Researcher: Which surface of the target does this nanobody cover?

Modeller: The target is a putative bacterial peroxiredoxin/glutaredoxin family protein. The binder covers a patch of helices and an extended loop beside them. All structures and binding effects here are computed, not measured, and may be mistaken.

Researcher: The target sequence is: MFHSQEGKRVPQVIFHTRQDDQWVDVSTDELFSHKTVIVFSLPGAFTPTCSSSHLPRYNELAGLFAQQGVDSIVCLSVNDAFVMNARKADQHADHIQFIPDGNGEFTRGMGMLVEKAALGFGTRSWRYSMLVRDGVVEKMFIEPDKSGDPFEVSDADTMLCYLAPGCQVQASVSLFTKPGCPFCARAKQMLVERGMPFEEILLGKDATSVSLRAVTGRATVPQVFIGGKHIGGSEELAAFLEQT

The starting binder is: QVQLVESGGGSVQAGGSLRLSCVASGDTLSIYTMGWFRQAPGKEREGVAALVVKVRIIYYADSVKGRFTVSLDNAKNTVYLQMNSLKPEDTALYYCAAATPEIKRPLRPESYDYWGQGTQVTVSA

The two are predicted to dock like this:
């Protein structure tokens, strides 16, 4: 069970970083004093979720965070400085400051250390994000304590919409269709009525029946994806839209 | 240079729906943000909704949240405003706007470089 540190000062530690081929110590005061800082912490700098989802979106939204008064965005992980620098270069994450918590001191002080020995990782950080104002934690988004490396609340979109309450994320919608399909027409109508833009993938033009079966395991259209998740056909879409 | 043309305005009874369209032409790849604004008689122009095109983030004014929806059709360079559950207070001239640089306040009209001529929406009680 992880406990939020909201309202508390961040741990006072020294990070041993590598900058321009030199060792450079960076204190928590240097990172956080008189600044508004987003921190997101990863179980590992090169894990699949980190590479494909968590880090890229924070980098992509950096300009919008700056417009909300965020001075810096810090990616923190229980990894050494060389791993963190390689990660930054690999992702072309020019807007993110990478901070190695190699000894786990900051992560321990946040109460976010976890054992990943079964994966051969040793001790690592639980996945979370937080907003820190002048060294005090204002808001934390801690992933729920369950298996499978959950990624539900610490994402960049949740953080941005916390900072900018009128903010919403436009869901990406794709659907496989074919000409003359009444259920496809119904699915598109439901999406239009909700103001949800979509990309139509026409069988016989953009894809084949073989591709449909490979991606969905289904032989029928429509097949709808929202945010990359397979929702199903028109009936499943209707049920999905009723819940939102 | 960016040109914006709104359409879809008209008259509707309270509780009804309308869908506004804004077609962008010219240097559309340079557009960072598209916005919808409105101006009622005797009032200042106010932000209704804005879409940060490149990152798919939408901002809504509190007065329209849950009733209005912004969407984008990239293939047609068209931004839509679906207006549901319309109220007489929604009566206004509605404008589409575009900004090419990053902007600080997506719902503030002074942040936008390009404007359409507007389309009238009238909601009768």

Numbering is sequential along each chain, with no antibody scheme. Where do they meet?

Modeller: The binder's CDR2 lies against target R57, E60, L61, L64 and L160, and binder residues 56, 58 and 60 pair backbone to backbone with target Q170, Q168 and G166. The framework reaches target G195, and CDR3 reaches target Q67.

Researcher: The first mutant is R56H/I57L. Binder R56 bonds to Q170's backbone and sits near the like-charged target R57, while I57 touches target L64, L160, C167 and V169. Would it bind less well than the start?

Modeller: Yes, less well, by prediction. No reliable pose emerges. The hydrophobic patch may need isoleucine's shape, but either change could be responsible.

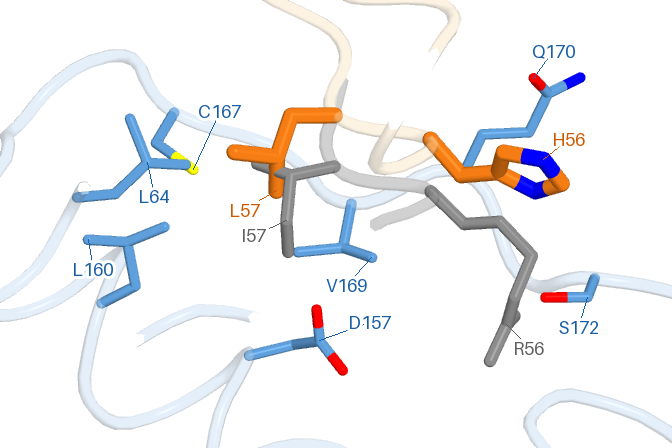
R56H/I57L near target L64, L160 and Q170, with old side chains gray, new ones orange and target residues blue. Throughout, dashed lines are the polar contacts of just the one model drawn; only those that persist from model to model count as bonds in the text.

Researcher: In L51S/Y59W, binder L51 only grazes target Q170, and Y59 rests on A164 and C167. Does it help or harm?

Modeller: Neither, really, in the prediction, so the start stands. S51 makes no lasting contact, while W59 keeps both partners and adds target G166. The loop seems to have room for a larger ring.

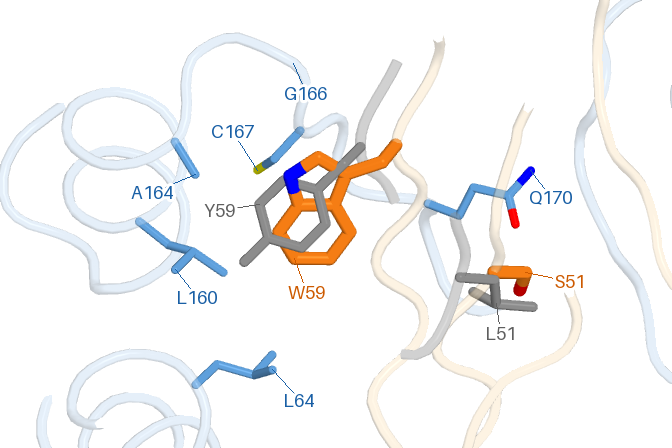
L51S/Y59W with target A164, G166, C167 and Q170.

Researcher: R56L/Y59M replaces that arginine by target Q170 and the tyrosine on A164 and C167. Keep, cut or indifferent?

Modeller: Indifferent; predicted binding is flat, and neither is kept. L56 retains the backbone pairing and leans on target Q170 and S172, M59 touches only C167, and framework contacts shift. Removing the charge near target R57 brings no evident gain in this pairing.

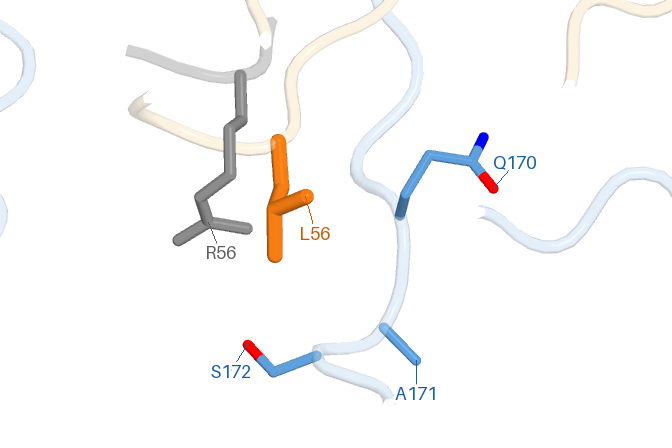
R56L beside target Q170, A171 and S172.

Researcher: Consider V55L/I58V. Binder V55 touches target E60 and L61, with a backbone hydrogen bond to R57. I58 pairs with Q168 and lies on Q170. Gain or loss?

Modeller: A predicted gain, making this the best design so far. Both positions keep their contacts, L55 also reaches target L64, and binder V70 gains a backbone bond to Q170. Leucine plausibly covers the greasy helix face better, though the credit may be shared.

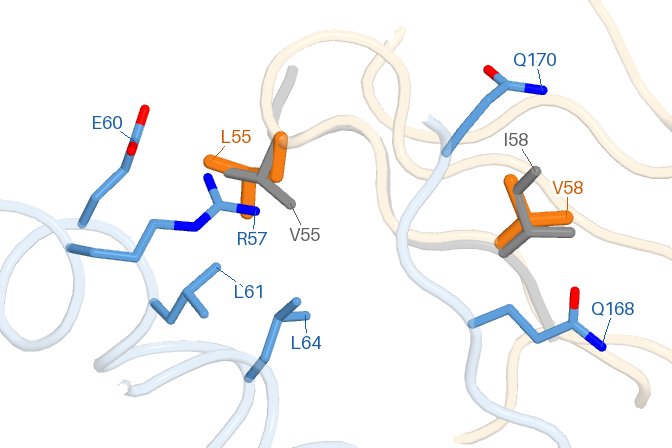
V55L/I58V with target E60, L61, L64, Q168 and Q170.

Researcher: On that design, L55 covers target E60, L61 and L64, and CDR3's E102 brushes G63, L64 and Q67. Would L55Y/E102I hurt?

Modeller: No, probably no real effect, and neither is carried forward. I102 settles on target G63 and Q67, but Y55 and I57 lose L64, and I103 loses its bond to Q67. The gains and losses may cancel.

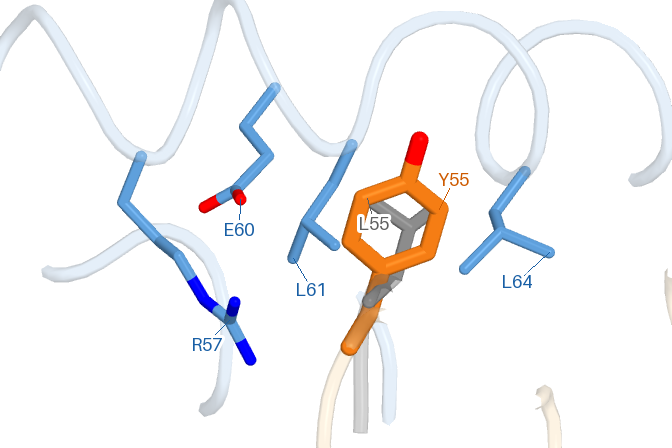
L55Y with target R57, E60, L61 and L64.

Researcher: Binder I103 bonds through its backbone to target Q67, and R105 has no stable partner. What is the expected effect of I103V/R105D?

Modeller: It is expected to enhance binding, and both changes join the best design so far. V103 keeps the bond and D105 stays off the target, so contacts offer no explanation. The charge reversal or CDR3's shape might matter.

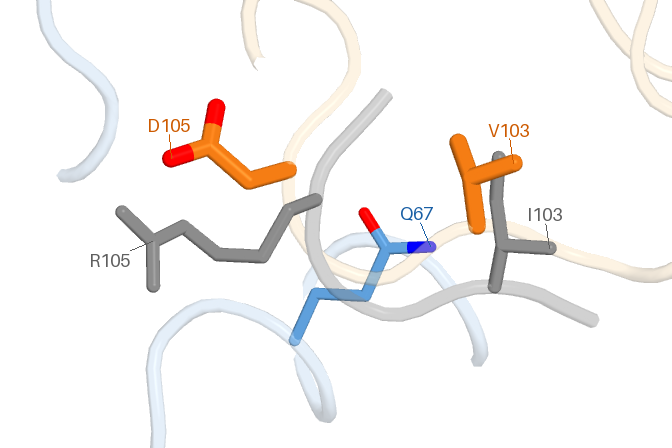
I103V/R105D with target Q67.

Researcher: L55E/Y59N replaces the leucine on target E60, L61 and L64 and the tyrosine on C167. Would it bind less well than the best design so far?

Modeller: Yes, much less well, according to the prediction, and without a convincing pose. Glutamate would put a negative charge beside target E60 and against two leucines, while asparagine offers less packing surface. Either could be costly.

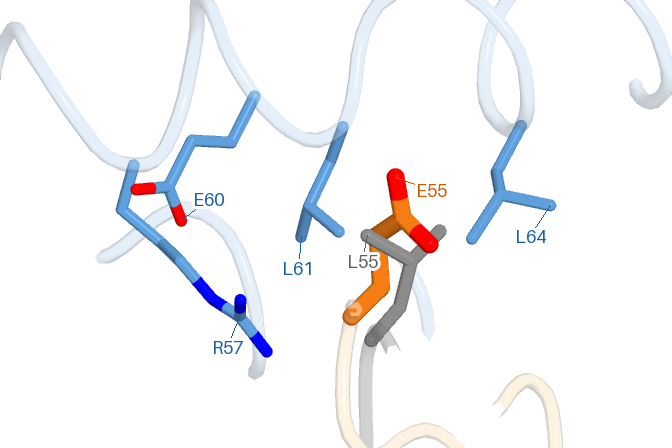
L55E with target R57, E60, L61 and L64.

Researcher: Binder V58 pairs with target Q168's backbone and touches Q170. Does V58H alone help or harm?

Modeller: It is predicted to help, so H58 enters the best design so far. Its contacts match valine's, and binder V70 actually loses its bond to Q170. A flat, polar ring may suit the neighbouring glutamine, but the contacts don't establish that.

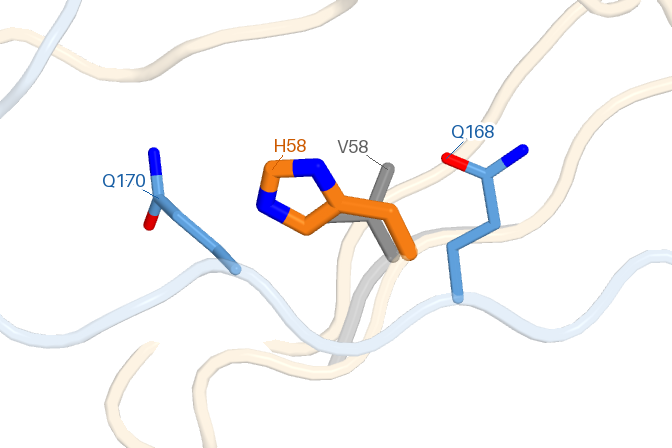
V58H with target Q168 and Q170.

Researcher: Binder R56 is still near target R57, and Y59 now rests on G166 and C167. What is your call on R56V/Y59F?

Modeller: Cut; predicted binding worsens sharply, with no dependable pose. Leucine and methionine were tolerated here on the starting design, so neither arginine's charge nor tyrosine's hydroxyl looks universally required. The cause is unresolved.

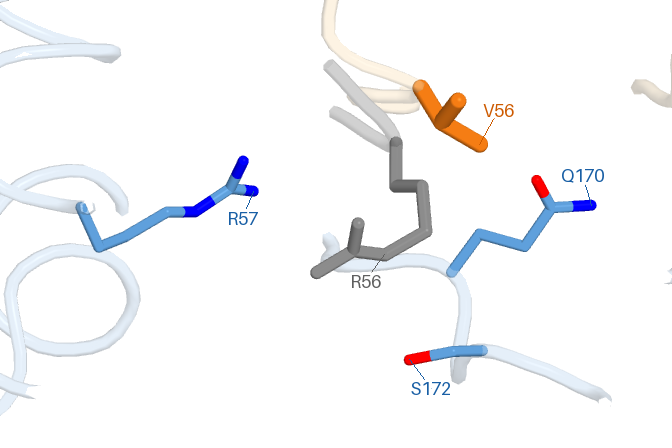
R56V laid onto the earlier design's pose, with target R57, Q170 and S172.

Researcher: R56Y/Y59R changes the same two residues, by target R57 and on G166 and C167. Gain or loss?

Modeller: Seemingly a large loss; the prediction finds no clear placement. Arginine at 59 would bring charge onto a small, mostly nonpolar surface, though the ring at 56 could also be at fault.

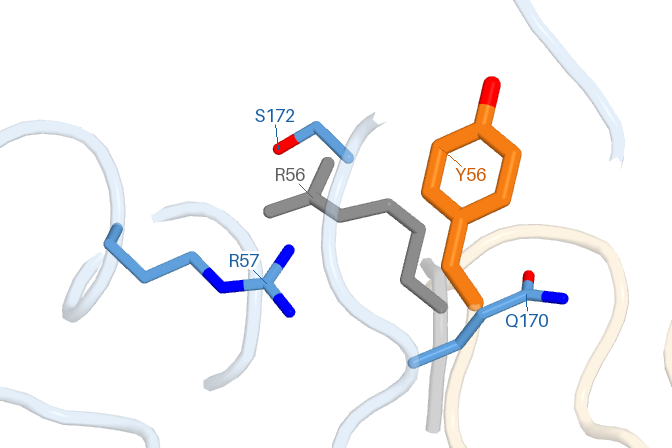
R56Y laid onto the earlier design's pose, with target R57, Q170 and S172.

Researcher: CDR1's Y32 only skims target L64, and CDR3's K104 skims Q67. Would Y32W/K104R hurt?

Modeller: Yes, it is predicted to hurt badly, leaving no credible pose. Such light contacts don't explain that. The larger side chains might disturb how the binder's loops sit together.

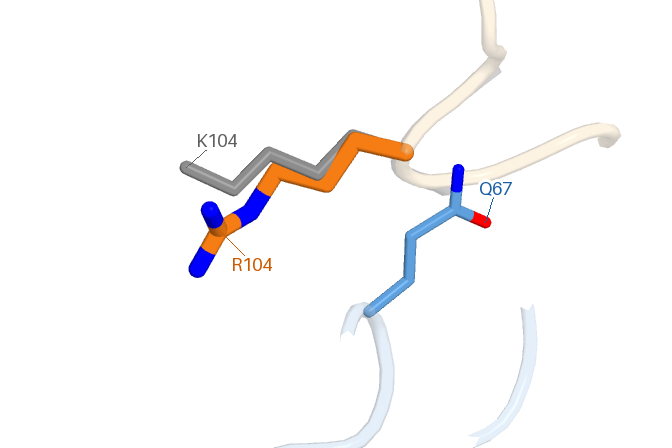
K104R near target Q67.

Researcher: Binder L55 bonds to target R57 and covers E60, L61 and L64. What do you expect from L55I alone?

Modeller: It is expected to diminish binding greatly. I55 keeps all those partners, and only the framework contact between S71 and target G195 disappears. I infer that branching right next to the backbone fits this spot poorly, even with the same size and greasiness.

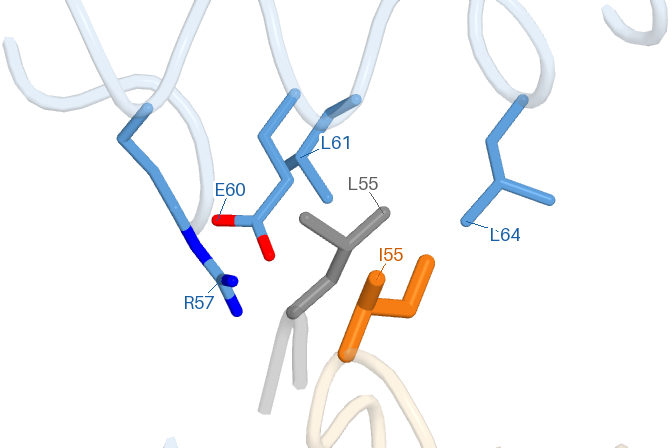
L55I with target R57, E60, L61 and L64.

Researcher: L55V/H58I restores the starting residues, replacing the leucine on that helix and the histidine by target Q168 and Q170. Would it bind less well?

Modeller: Yes, the prediction is far weaker. Both positions keep their partners, and binder S71 again leaves target G195. Valine branches as isoleucine does, which fits the same inference, though losing H58 may contribute.

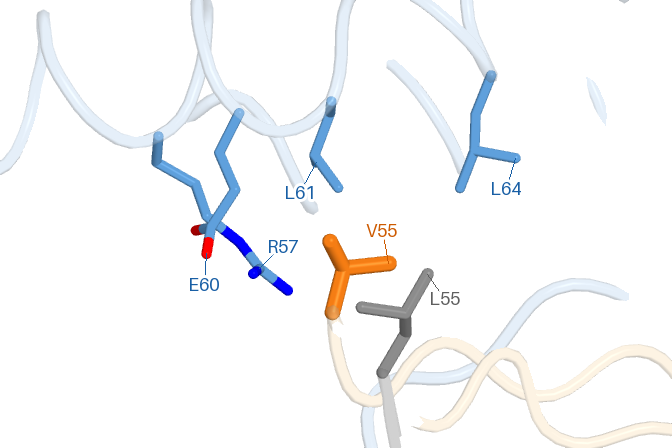
L55V with target R57, E60, L61 and L64.

Researcher: Neither A99 nor P101 in CDR3 has a persistent target contact. Does A99L/P101S help or harm?

Modeller: It helps, in the prediction, and becomes the best design so far. Neither new residue holds on to the target either, so the effect is presumably indirect. Replacing proline or adding bulk may let CDR3 settle differently.

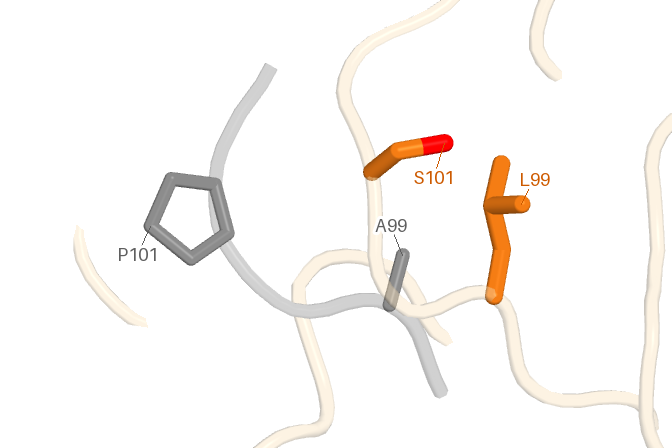
A99L/P101S, with no target residue close enough to be drawn.

Researcher: Binder I57 now sits on target L61, L64 and L160, and Y59 on G166 and C167. Keep or cut I57L/Y59R?

Modeller: Cut; predicted binding falls steeply and the pose is uncertain. Each change has appeared in another losing pair, but neither has been tried alone. A mismatched shape at 57 and charge at 59 are both plausible causes.

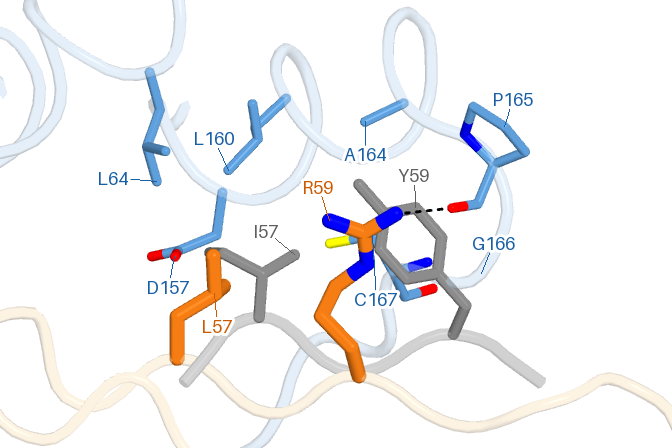
I57L/Y59R with target L64, L160, G166 and C167.

Researcher: In this design, binder Y32 rests on target L64, and E102 on G63 and Q67. Is Y32M/E102S a gain or a loss?

Modeller: A large predicted loss, with no trustworthy pose. Both replacements are smaller and may leave the helix less covered. Tryptophan at 32 also featured in a loss, so size alone may not be the explanation.

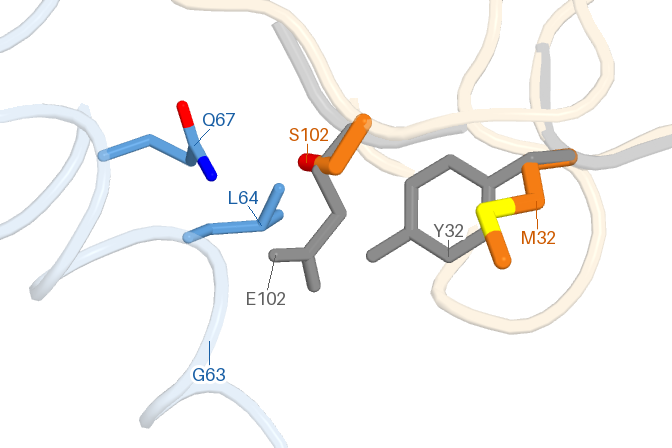
Y32M/E102S laid onto the earlier design's pose, with target G63, L64 and Q67.

Researcher: Y32R/I57N replaces the tyrosine on target L64 and the isoleucine on L61, L64 and L160. Would it hurt?

Modeller: Yes, it is predicted to hurt severely, and no firm pose appears. Both changes put strongly polar groups against leucines, which likely cannot repay the cost of stripping away their water.

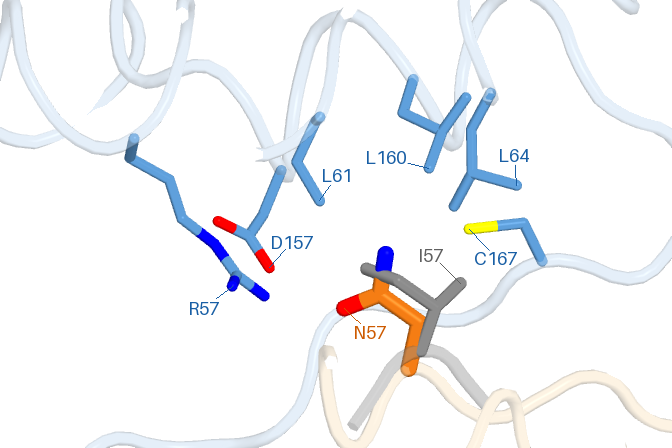
I57N laid onto the earlier design's pose, with target L61, L64 and L160.

Researcher: Which design comes out best overall?

Modeller: The one carrying V55L/I58H/A99L/P101S/I103V/R105D. It is predicted to bind far better than the start, with moderate confidence in its interface.

Its sequence is: QVQLVESGGGSVQAGGSLRLSCVASGDTLSIYTMGWFRQAPGKEREGVAALVVKLRIHYYADSVKGRFTVSLDNAKNTVYLQMNSLKPEDTALYYCAALTSEVKDPLRPESYDYWGQGTQVTVSA

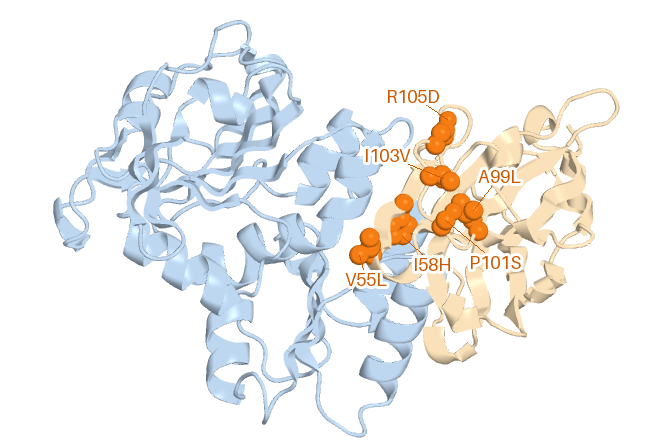
The final complex, with the target pale blue, the binder pale orange and side chains that differ from the start as orange spheres.

Researcher: What does this target want from a binder?

Modeller: The predictions favor hydrophobic cover for target L61, L64 and L160, supplied by binder L55, I57 and Y32. The clearest preferences are leucine over isoleucine at 55 and histidine over valine at 58, since single changes isolate both. Along the target loop, they favor backbone pairing from H58 to Q168 and Y60 to G166, with a large uncharged residue at 59, tyrosine being the safest. Binder T69 and S71 on target G195, E102 on G63 and Q67, and K104's backbone bond to Q68 complete the rim. The CDR3 changes are favored as pairs, for reasons the contacts leave open.

The predictions argue against isoleucine or valine at 55, charge at 55 or 59, and replacing Y32 or I57, although most of that evidence comes from paired changes.